The target was a GRAM domain-containing protein from Pisum sativum, and this was its sequence: MQEGEKVLKASQCYLHTTAGPIAGILYISTEKVAFCSERPITFSSAATGEWRKVPYKVLIPVGKIKEVNEGQNVDQEEQKYIEIVTQEDSEFWFMGFLKYEKAFRNLEKAISVSI
The first reference was a minibinder of 94 residues: EPYFFLQGLKADISVEKALKILLKELGIDEDDDEDEKEKKIIKELRKALKEAKKSDENIVVEADTKKGPYYVLLIKNAPPDGKKPILNLNIQRR

The two are predicted to dock like this:
């Protein structure tokens, strides 16, 4: 990154929702953590009941991240996940990292407790 | 950077409390009932919030406000173990 923001890691993963996992890329930089879905995802329109495809993005400035926690789902095949909690009470569970430890270390680096 | 709003809510939040959060962010005044387009948006948002409390599906409202066209996205993020989900309210420009 040549413009003051430095990209630390881009990691393929899945965001876990009640409608199923969303495949995408978790970008970790010195200024923000962003998740971008790989494809537009399906939503039900409240007005019509019809399906809509909407590009889904989550952008969290590092200063708005309250917690980053490790976790492991023991009720199914062993899978490690990363939980991100924001100052606005959003919670996200990311799974399926190819290089889990690297992704977690870079998240810790981005959100260093000392401002 | 385009407009982006993200707010997490417990799944048991009241529909009316969640609605107030969305309307504030969209710049819609509930007490100004002269705007038929805004009244329609309010109705659709309330319907979406009610459905989100009982459905596992992702829900969208297309809100064409005076400030521009937005997607209002309702997504329930869930721990992998199936415990209590978080209702995430996301507003992004179309």
């Amino acid at each position: 990154m040549q413009e003051g923001e430095k990209v630390l890691k881009a990691s393929q993963c899945y965001l876990h929702t009640t409608a199923g996992p969303i495949a995408g890329i978790l970008y970790i930089s010195t200024e923000k953590v962003a998740f971008c879905s790989e494809r537009p995802i399906t939503f039900s329109s409240a007005a019509t009941g019809e399906w809509r495809k909407v590009p889904y993005k989550v952008l969290i400035p590092v200063g708005k991240i309250k917690e980053v926690n490790e976790g492991q789902n023991v009720d199914q095949e062993e899978q490690k996940y990363i939980e991100i909690v924001t100052q606005e009470d959003s919670e996200f569970w990311f799974m399926g990292f190819l290089k889990y430890e690297k992704a977690f270390r870079n998240l810790e680096k981005a959100i260093s407790v000392s401002i | 950077e385009p407009y982006f709003f993200l707010q997490g809510l417990k799944a048991d939040i009241s529909v009316e409390k969640a609605l107030k959060i969305l309307l504030k962010e969209l710049g819609i005044d509930e007490d100004d009932d002269e705007d038929e387009k805004e009244k329609k948006i309010i109705k659709e948002l309330r319907k979406a919030l009610k459905e989100a409390k009982k459905s596992d599906e992702n829900i969208v409202v297309e809100a064409d406000t005076k400030k521009g066209p937005y997607y209002v996205l309702l997504i329930k993020n869930a721990p992998p173990d199936g415990k209590k989900p978080i209702l995430n309210l996301n507003i992004q420009r179309r």
All the structures I describe, and every statement about better or worse binding, came out of computer prediction; none of it was measured at the bench.

The first candidate carried p.Asn58Lys. Asn58 sat in a binder loop, where its side chain rested against the target's Phe43 and its backbone paired with the backbone of the target's Ser44. Judged against the reference, the p.Asn58Lys variant's predicted hold on the target was neither firmer nor looser. In the model, Lys58 leaned on the target's Ile41 instead, and the backbone pairing with Ser44 was gone. A long, flexible lysine can lay its carbon chain on a greasy neighbor, which may have made up for the loss. The reference stayed as it was.

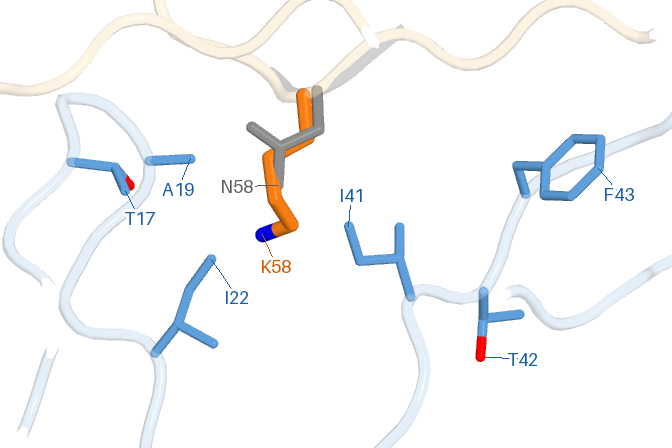
Close-up of p.Asn58Lys, with the old side chain in gray, the new one in orange and target residues in blue, among them Phe43, Ile41 and Thr42. Dashes in these pictures mark polar contacts in a single prediction; a bond that most other predictions lack is treated as absent in the text.

The next candidate combined p.Glu44Val + p.Asn58Ile + p.Ile59Val + p.Asn77Gln. Glu44, on the binder's second helix, touched the target's Ala47. Asn58 had the Phe43 and Ser44 contacts we just saw. Ile59, at the start of the second strand, lay on the target's Ala46, and Asn77, at the end of the third strand, sat against the target's Phe92 and Trp93. Applied to the reference, this set was predicted to disfavor binding. Val44 and Val59 held no steady contact with the target. Ile58 moved onto the target's Ala19 and Ile41, while Gln77 kept its neighbors and added hydrogen bonds to the backbone of the target's Glu91 and Trp93. One plausible reading is that the shorter valines no longer reached across, but the four changes came together and can't be separated. The reference was kept.

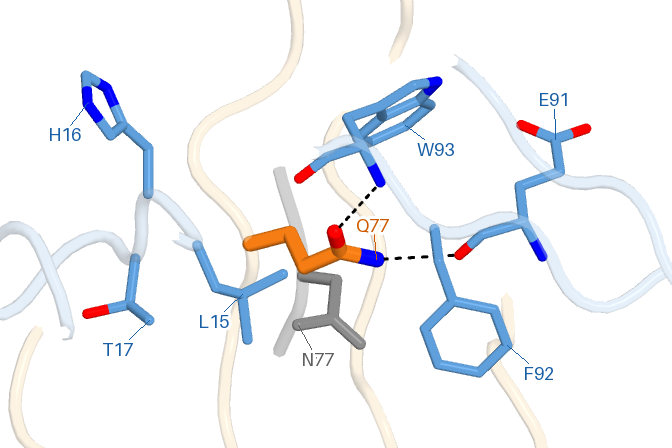
Close-up of p.Asn77Gln beside the target's Glu91, Phe92 and Trp93.

Then came a single mutation, p.Asp81Asn, in the loop between the binder's third and fourth strands. Asp81 had no steady contact with the target. Relative to the reference, p.Asp81Asn was predicted to make the binder an equivalent binder of the target. Asn81 only grazed the target's Val74. Removing a charge that had no partner would be expected to change little, and the reference stood.

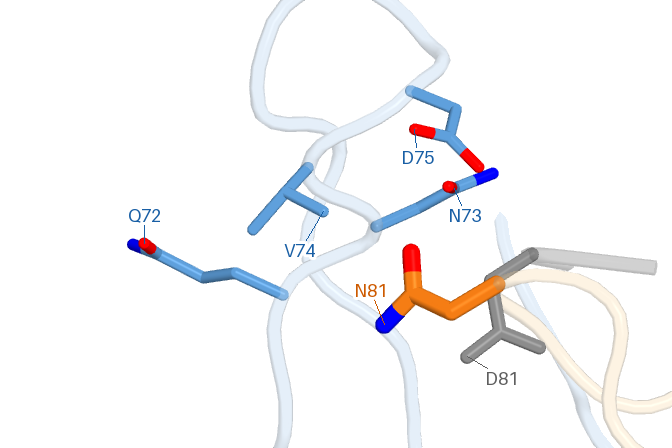
Close-up of p.Asp81Asn, with the target's Gln72, Asn73, Val74 and Asp75.

The following candidate had p.Lys47Ile + p.Glu57Pro + p.Ile59Pro + p.Lys76Glu. Lys47, on the second helix, made a side-chain hydrogen bond to the backbone of the target's Ala46. Glu57, in the loop before the second strand, lay against the target's Trp51, and Ile59 covered Ala46. Lys76, on the third strand, paired backbone to backbone with the target's Thr18 and also rested on it. Judged against the reference, the four-mutation variant's hold on the target was predicted to be looser. Ile47 and Pro59 had no steady target contact, and Pro57 shifted to the target's Ala19. Glu76 kept the Thr18 pairing and even added a side-chain hydrogen bond there. Isoleucine has no polar group with which to replace lysine's hydrogen bond, which may be part of the story, though the set doesn't isolate it. The reference didn't change.

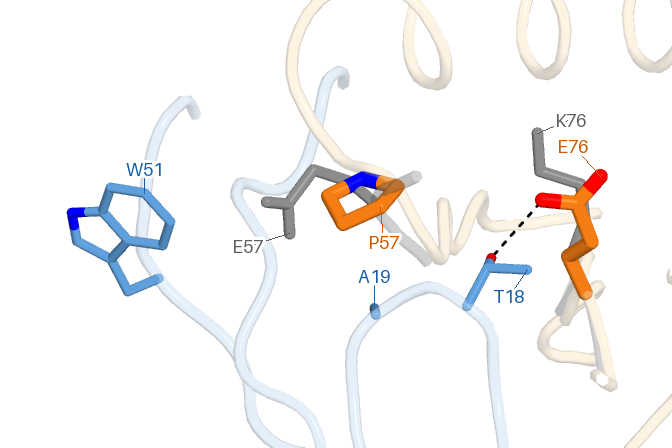
Close-up of p.Lys76Glu and p.Glu57Pro, with the target's Thr18, Ala19 and Trp51.

Next was p.Gly8Arg + p.Val60Pro + p.Leu73Gln + p.Ile86Leu. Gly8, on the first strand, used its backbone to hydrogen-bond with the target's Glu88 and Ser90. Val60, on the second strand, touched the target's Phe43, Ser45 and Arg52 and paired through its backbone with Ser44 and Ala46. Leu73, on the third strand, filled a space by the target's Phe43, Val54 and Tyr56, and Ile86, on the fourth, covered the target's Glu91. Applied to the reference, this set was predicted to disfavor binding strongly. The model could no longer place the binder reliably, so there were no new contacts worth reading. Proline is a poor fit for a backbone-paired strand, which makes p.Val60Pro a reasonable suspect, but no more than that. The reference remained in place.

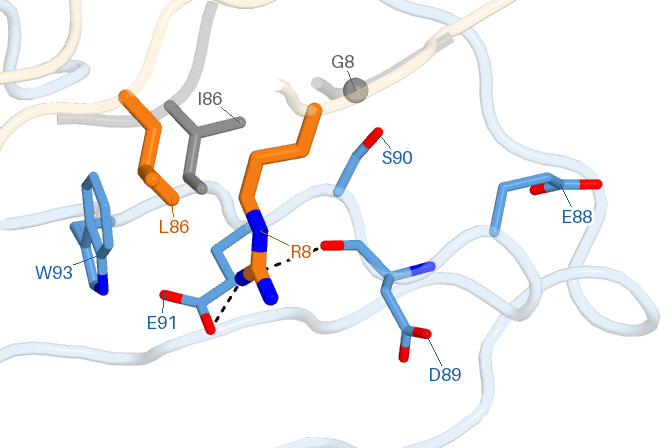
Close-up of p.Gly8Arg and p.Ile86Leu, with the target's Glu88, Asp89, Ser90, Glu91 and Trp93.

After that we had p.Lys37Leu + p.Leu73Val + p.Asn88His + p.Asn90Leu. Lys37, on the second helix, didn't contact the target. Leu73 had its three neighbors, Phe43, Val54 and Tyr56. On the fourth strand, Asn88 hydrogen-bonded to the target's Ser90 and lay against Ser90 and Phe92, while Asn90 hydrogen-bonded to the backbone of the target's Lys57. Relative to the reference, this combination was predicted to make the binder a poorer binder of the target. Val73 kept only Phe43. His88 held on to Phe92 and found the backbone of Glu91, and Leu90 traded its hydrogen bond for contact with Tyr56. The smaller valine may have left space unfilled, but again the blame can't be assigned. We carried on from the same reference.

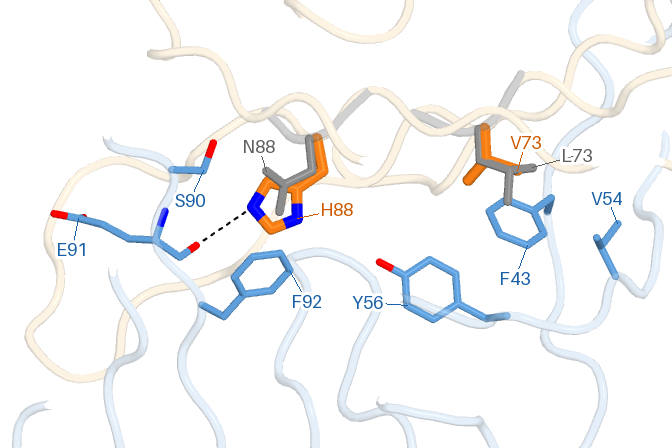
Close-up of p.Asn88His and p.Leu73Val, with the target's Phe43, Val54, Tyr56, Ser90, Glu91 and Phe92.

The next candidate was p.Ile86Ser, on the fourth strand, where Ile86 lay over the target's Glu91. Judged against the reference, the p.Ile86Ser variant's predicted hold on the target was neither firmer nor looser. Ser86 made only faint contact with Glu91 and Trp93. Ile86 had been touching a charged residue, not a greasy pocket, so its bulk was perhaps not worth much there. The reference was unchanged.

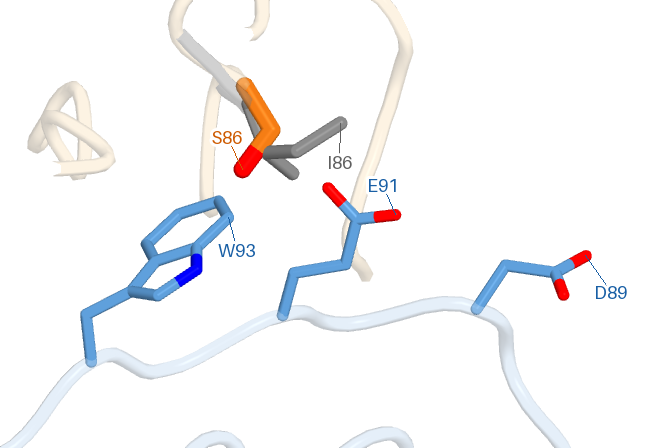
Close-up of p.Ile86Ser, with the target's Asp89, Glu91 and Trp93.

Then p.Ser55Thr, in the loop leading to the binder's second strand. Ser55 had no steady contact with the target. Applied to the reference, p.Ser55Thr was predicted to be binding-neutral. Thr55 made no target contact either, and a small polar residue had simply replaced another away from the interface. The reference stayed.

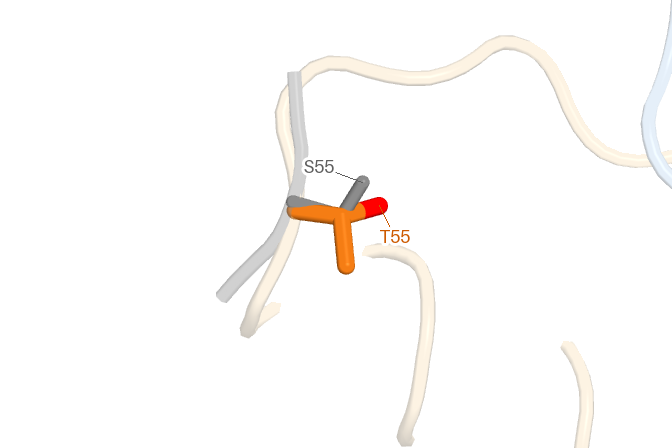
Close-up of p.Ser55Thr, with no target residue close enough to be drawn.

Next, p.Gln7Glu, on the first strand. Gln7 lay beside the target's Glu88 and hydrogen-bonded to its backbone. Relative to the reference, p.Gln7Glu was predicted to make the binder an equivalent binder of the target. Glu7 was left with light contact to Glu88 and Ser90, and the hydrogen bond disappeared. Putting a negative charge beside Glu88 sounds unhelpful, yet no penalty showed, and the contacts don't tell us why. The reference held.

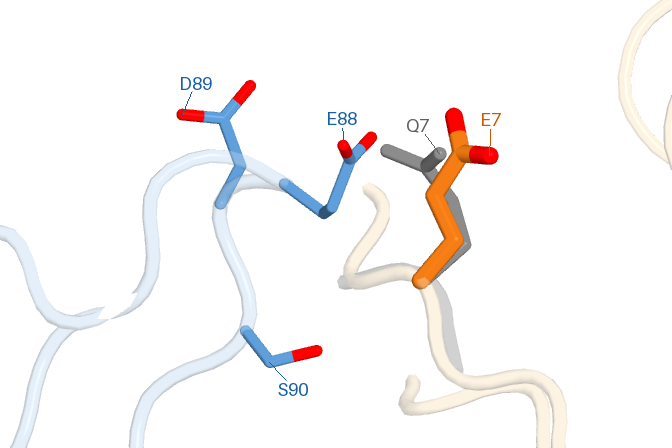
Close-up of p.Gln7Glu, with the target's Glu88, Asp89 and Ser90.

The next candidate returned to the fourth strand with p.Ile86His, again replacing the isoleucine that covered the target's Glu91. Judged against the reference, the p.Ile86His variant's grip was predicted to be neither firmer nor looser. His86 touched Ser90 and Glu91 and hydrogen-bonded to the Glu91 backbone. At the same time, Gln7 and Gly8 lost hydrogen bonds to Glu88, so the polar gain may have been offset. The reference stayed put.

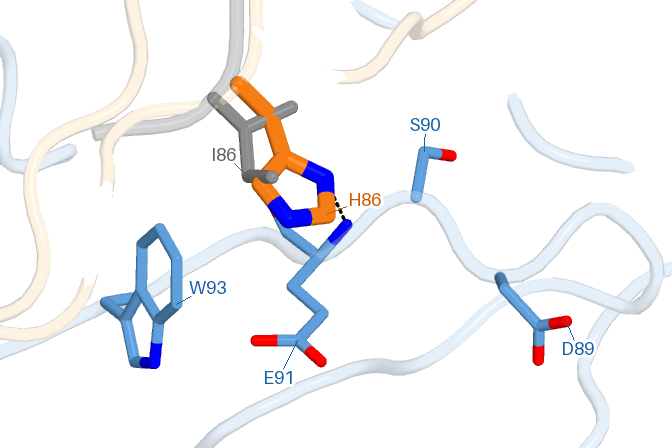
Close-up of p.Ile86His, with the target's Asp89, Ser90, Glu91 and Trp93.

Then came p.Phe4Met + p.Tyr71Ile + p.Leu73Phe + p.Gln92Leu. Phe4, on the first strand, lay on the target's Val58 and Leu59. Tyr71, on the third, covered the target's Val54, next to Leu73 with its Phe43, Val54 and Tyr56 contacts. Gln92, near the end of the fourth strand, hydrogen-bonded to the backbone of the target's Pro55. Applied to the reference, the set was predicted to be binding-neutral. Met4 and Phe73 kept all their predecessors' neighbors, Ile71 had only a light touch on Val54, and Leu92 made no steady contact. Greasy residues largely replaced greasy ones here, which fits a small net effect. The reference was retained.

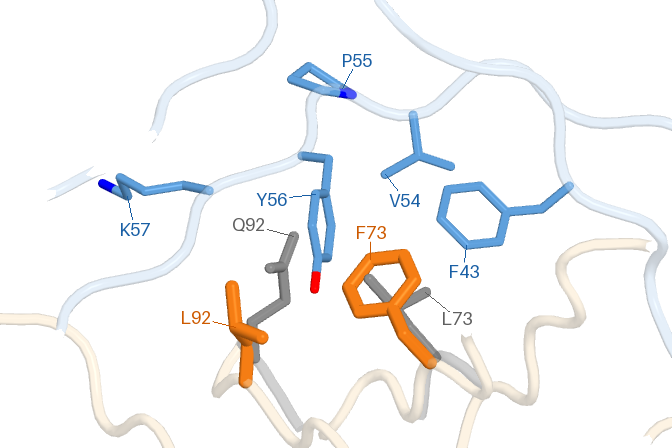
Close-up of p.Leu73Phe and p.Gln92Leu, with the target's Phe43, Val54, Pro55, Tyr56 and Lys57.

Next was p.Glu1Leu + p.Gln7Glu + p.Glu62Asp + p.Leu73Val. Glu1, at the binder's start, made slight contact with the target's Lys32 and Leu59. Gln7 had its Glu88 hydrogen bond, Glu62, on the second strand, formed a salt bridge with the target's Arg52, and Leu73 sat in its usual greasy spot. Relative to the reference, this set was predicted to make the binder an equivalent binder of the target. Leu1 lost its contacts and Glu7 kept a faint one, while Val73 still touched Phe43 and Tyr56. Asp62 preserved the salt bridge, as its matching negative charge would allow. The reference went forward unaltered.

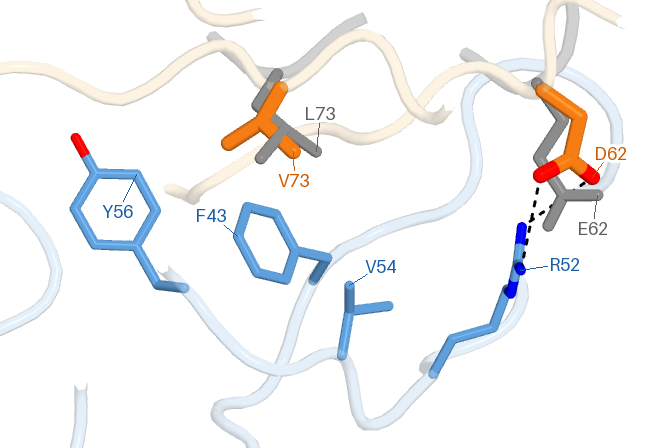
Close-up of p.Leu73Val and p.Glu62Asp, with the target's Phe43, Arg52, Val54 and Tyr56.

The candidate after that had p.Glu44Ile + p.Ile59Leu + p.Leu74Ile + p.Asp81Thr. Glu44 touched the target's Ala47, Ile59 lay on Ala46, Leu74 on the third strand just reached Phe43, and Asp81 had no steady partner. Judged against the reference, the four-mutation variant's hold on the target was predicted to be neither firmer nor looser. Ile44 covered both Ala46 and Ala47, a sensible match between greasy side chains. Leu59 made light contact with Phe43 and Ser44, Ile74 had none, and Thr81 reached the target's Tyr81. The gains and losses may have balanced. The reference stayed.

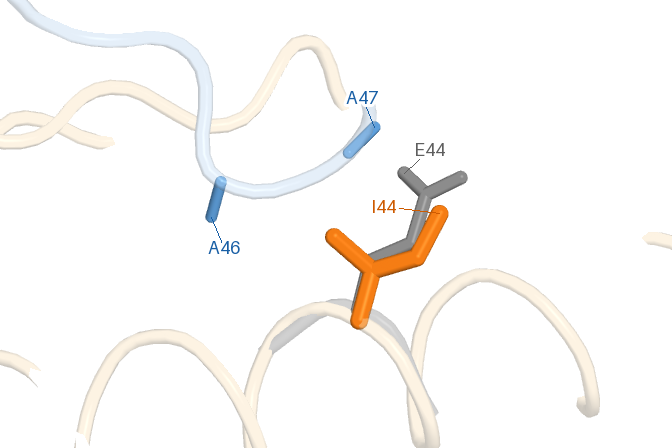
Close-up of p.Glu44Ile, with the target's Ala46 and Ala47.

Next we looked at p.Pro79His, in the loop after the third strand. Pro79 rested on the target's Trp93. Applied to the reference, p.Pro79His was predicted to favor binding. His79 kept the contact with Trp93 and added a hydrogen bond to the target's Tyr81. Histidine is both aromatic and polar, so it could plausibly suit a neighborhood of tryptophan and tyrosine better than proline did. As the only change, it could take the credit, and this design became the new reference.

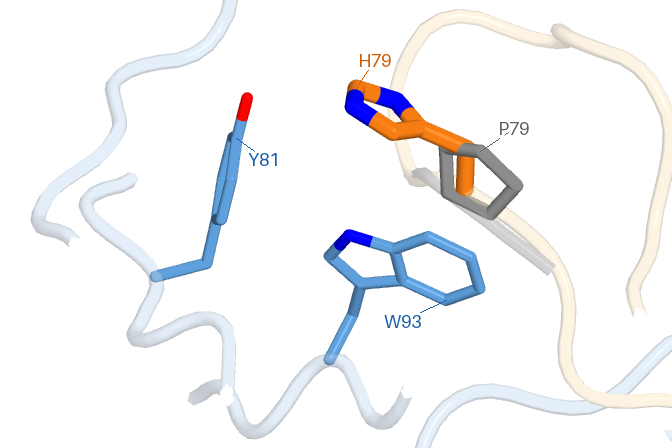
Close-up of p.Pro79His, with the target's Tyr81 and Trp93.

Onto that reference went p.Asp56Asn + p.Val60Leu + p.Leu73Phe + p.Asn90Glu. Asp56, in the loop before the second strand, touched the target's Thr18 and bonded through its backbone to Thr18 and Ala19. Val60 lay on Phe43, Ser45 and Arg52, and Leu73 on Phe43, Val54 and Tyr56. Asn90 now touched the target's Tyr56 and hydrogen-bonded to the Lys57 backbone. Relative to the reference, this combination was predicted to make the binder a better binder of the target. Asn56 kept every contact. Leu60 held Phe43, Arg52 and its backbone pairing, Phe73 kept all three neighbors, and Glu90 hydrogen-bonded to Tyr56. Larger greasy side chains beside Phe43 may have helped, but nothing here separates the four. The hydrogen bond from His79 to Tyr81 was lost, though His79 still touched Trp93. All four mutations were carried into the new reference.

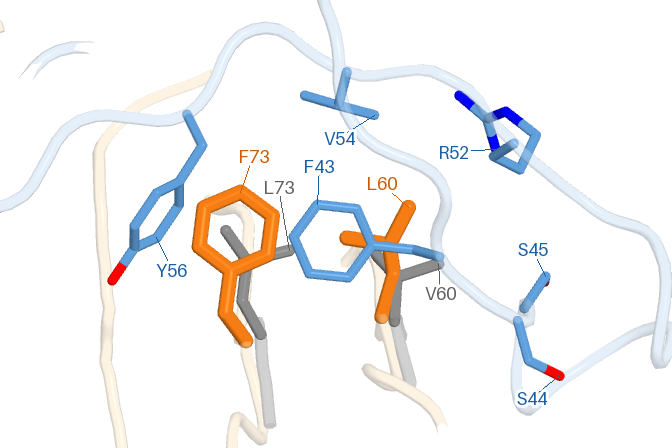
Close-up of p.Val60Leu and p.Leu73Phe, with the target's Phe43, Ser44, Ser45, Arg52, Val54 and Tyr56.

The next candidate put p.Asn58Lys on this newer background, where Asn58 still touched Phe43 and paired with Ser44. Judged against the reference, the p.Asn58Lys variant's hold was predicted to be neither firmer nor looser. This time Lys58 kept both contacts, reached Ala19 and Ile41, and hydrogen-bonded to the backbone of the target's Thr42. Glu57, meanwhile, let go of Trp51. More contacts did not bring a better prediction, perhaps because a mobile lysine gains little from being pinned down. The reference was kept.

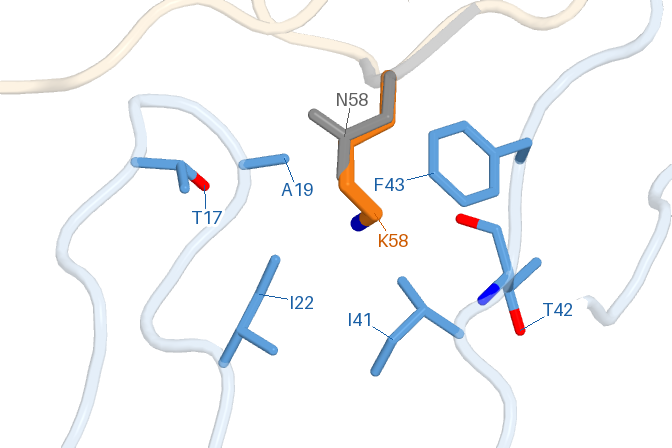
Close-up of p.Asn58Lys on the newer reference, with the target's Thr17, Ala19, Ile22, Ile41, Thr42 and Phe43.

Then came p.Lys47Tyr + p.Ile59Glu + p.Ala78Phe + p.Asp81Tyr. Lys47 hydrogen-bonded to the Ala46 backbone, and Ile59 lightly met Phe43, Ser44 and Ala46. Ala78, in the loop after the third strand, paired through its backbone with the target's His16 and touched Thr17 and Thr18. Asp81 by now hydrogen-bonded to the backbone of the target's Val74. Applied to the reference, this set was predicted to disfavor binding strongly. Tyr47 lay on Ala46 without the hydrogen bond, Glu59 kept slight contact with Phe43 and Ser44, and Phe78 kept Ala78's contacts. Tyr81 left Val74 for the target's Gln79 and Met95. Leu60 also lost its pairing with Ala46 and its contact with Arg52. Three bulky aromatics at once may have strained the fit, but the contacts alone don't account for so large a drop. The reference stood.

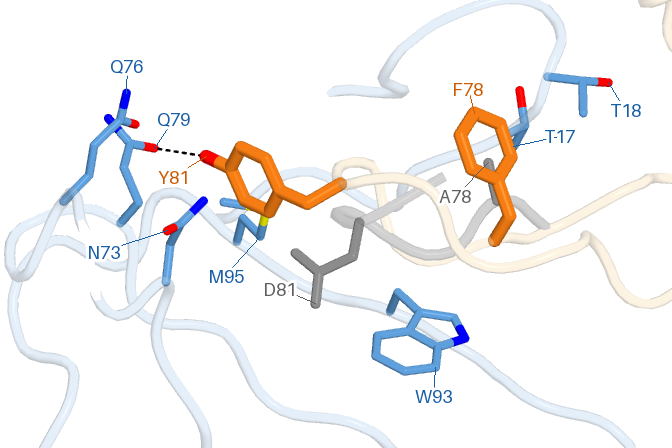
Close-up of p.Ala78Phe and p.Asp81Tyr, with the target's Thr17, Thr18, Asn73, Gln76, Gln79, Trp93 and Met95.

The next candidate was p.Leu60Trp, on the second strand, where Leu60 touched Phe43 and Arg52 and paired with Ser44 and Ala46. Relative to the reference, p.Leu60Trp was predicted to make the binder a poorer binder of the target. Trp60 kept all of that and added Ser44 and Ser45 to its side-chain contacts. But Tyr71 lost Val54 and Phe73 lost Tyr56, so the larger side chain probably crowded its neighbors. The reference remained.

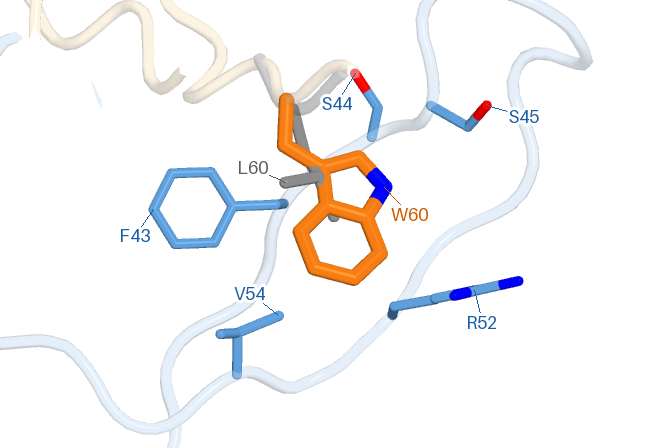
Close-up of p.Leu60Trp, with the target's Phe43, Ser44, Ser45, Arg52 and Val54.

Then p.Asp81Asn was tried on the newer reference, where Asp81 touched Val74 and hydrogen-bonded to its backbone. Judged against the reference, the p.Asp81Asn variant's predicted hold was neither firmer nor looser. Asn81 kept that hydrogen bond, added one to the Gln72 backbone and touched Asn73. The two side chains are close in size and both polar, which fits the small effect. The reference did not change.

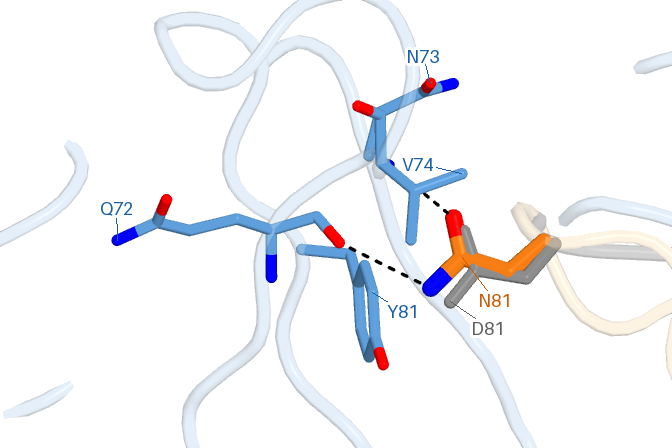
Close-up of p.Asp81Asn on the newer reference, with the target's Gln72, Asn73, Val74 and Tyr81.

That was the last candidate. The best design by prediction was therefore the starting minibinder with p.Pro79His + p.Asp56Asn + p.Val60Leu + p.Leu73Phe + p.Asn90Glu, and it was predicted to bind better than the start: EPYFFLQGLKADISVEKALKILLKELGIDEDDDEDEKEKKIIKELRKALKEAKKSNENILVEADTKKGPYYVFLIKNAHPDGKKPILNLEIQRR

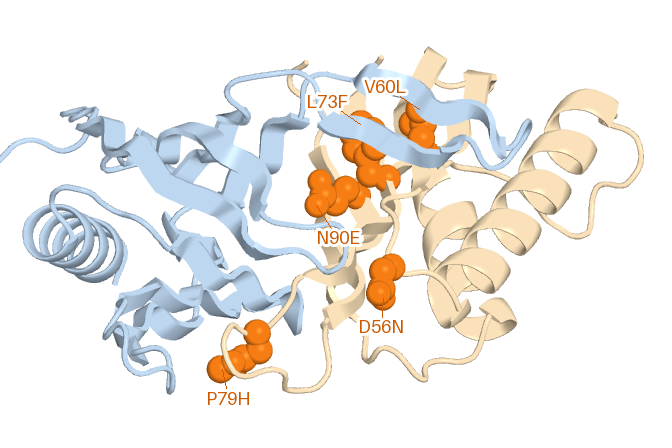
The whole final complex, with the target in pale blue, the binder in pale orange and the side chains that differ from the start as orange spheres.

So what did the predictions say this target wants? First, a greasy center. Binder positions 60, 73 and 75 lay around the target's Phe43, with 73 and 75 also reaching Tyr56. Leucine at 60 and phenylalanine at 73 were in the best design, though they arrived together. Tryptophan at 60 was too much by itself, and proline at 60 and glutamine at 73 both appeared in the set that failed badly. Valine at 73 gave mixed results in mixed company. At the first strand, positions 4 and 6 offered greasy contact to Val58, and methionine at 4 was tolerated within a neutral set.

Second, an aromatic side chain with some polarity at position 79, facing Trp93 and Tyr81. Histidine there was the clearest single gain.

Third, well-placed polar groups around the rim. An acid at 62 paired with Arg52, and aspartate did this as well as glutamate within a neutral set. Glutamate at 90 met Tyr56 in the best design, and lysine at 47 reached the Ala46 backbone; both sets that replaced that lysine did worse, though neither isolates it.

Fourth, backbone pairing along the strand edges, at positions 8, 56, 58, 60, 76 and 78. The predictions favor leaving glycine at 8 and avoiding proline within these paired stretches, with the caution that both were only tested in groups.

Positions 7, 58, 81 and 86 were forgiving when changed singly, so they look like places to adjust other properties rather than to seek tighter binding. And counting contacts was not enough: lysine at 58 and tryptophan at 60 both gained some, and neither was predicted to improve the binder.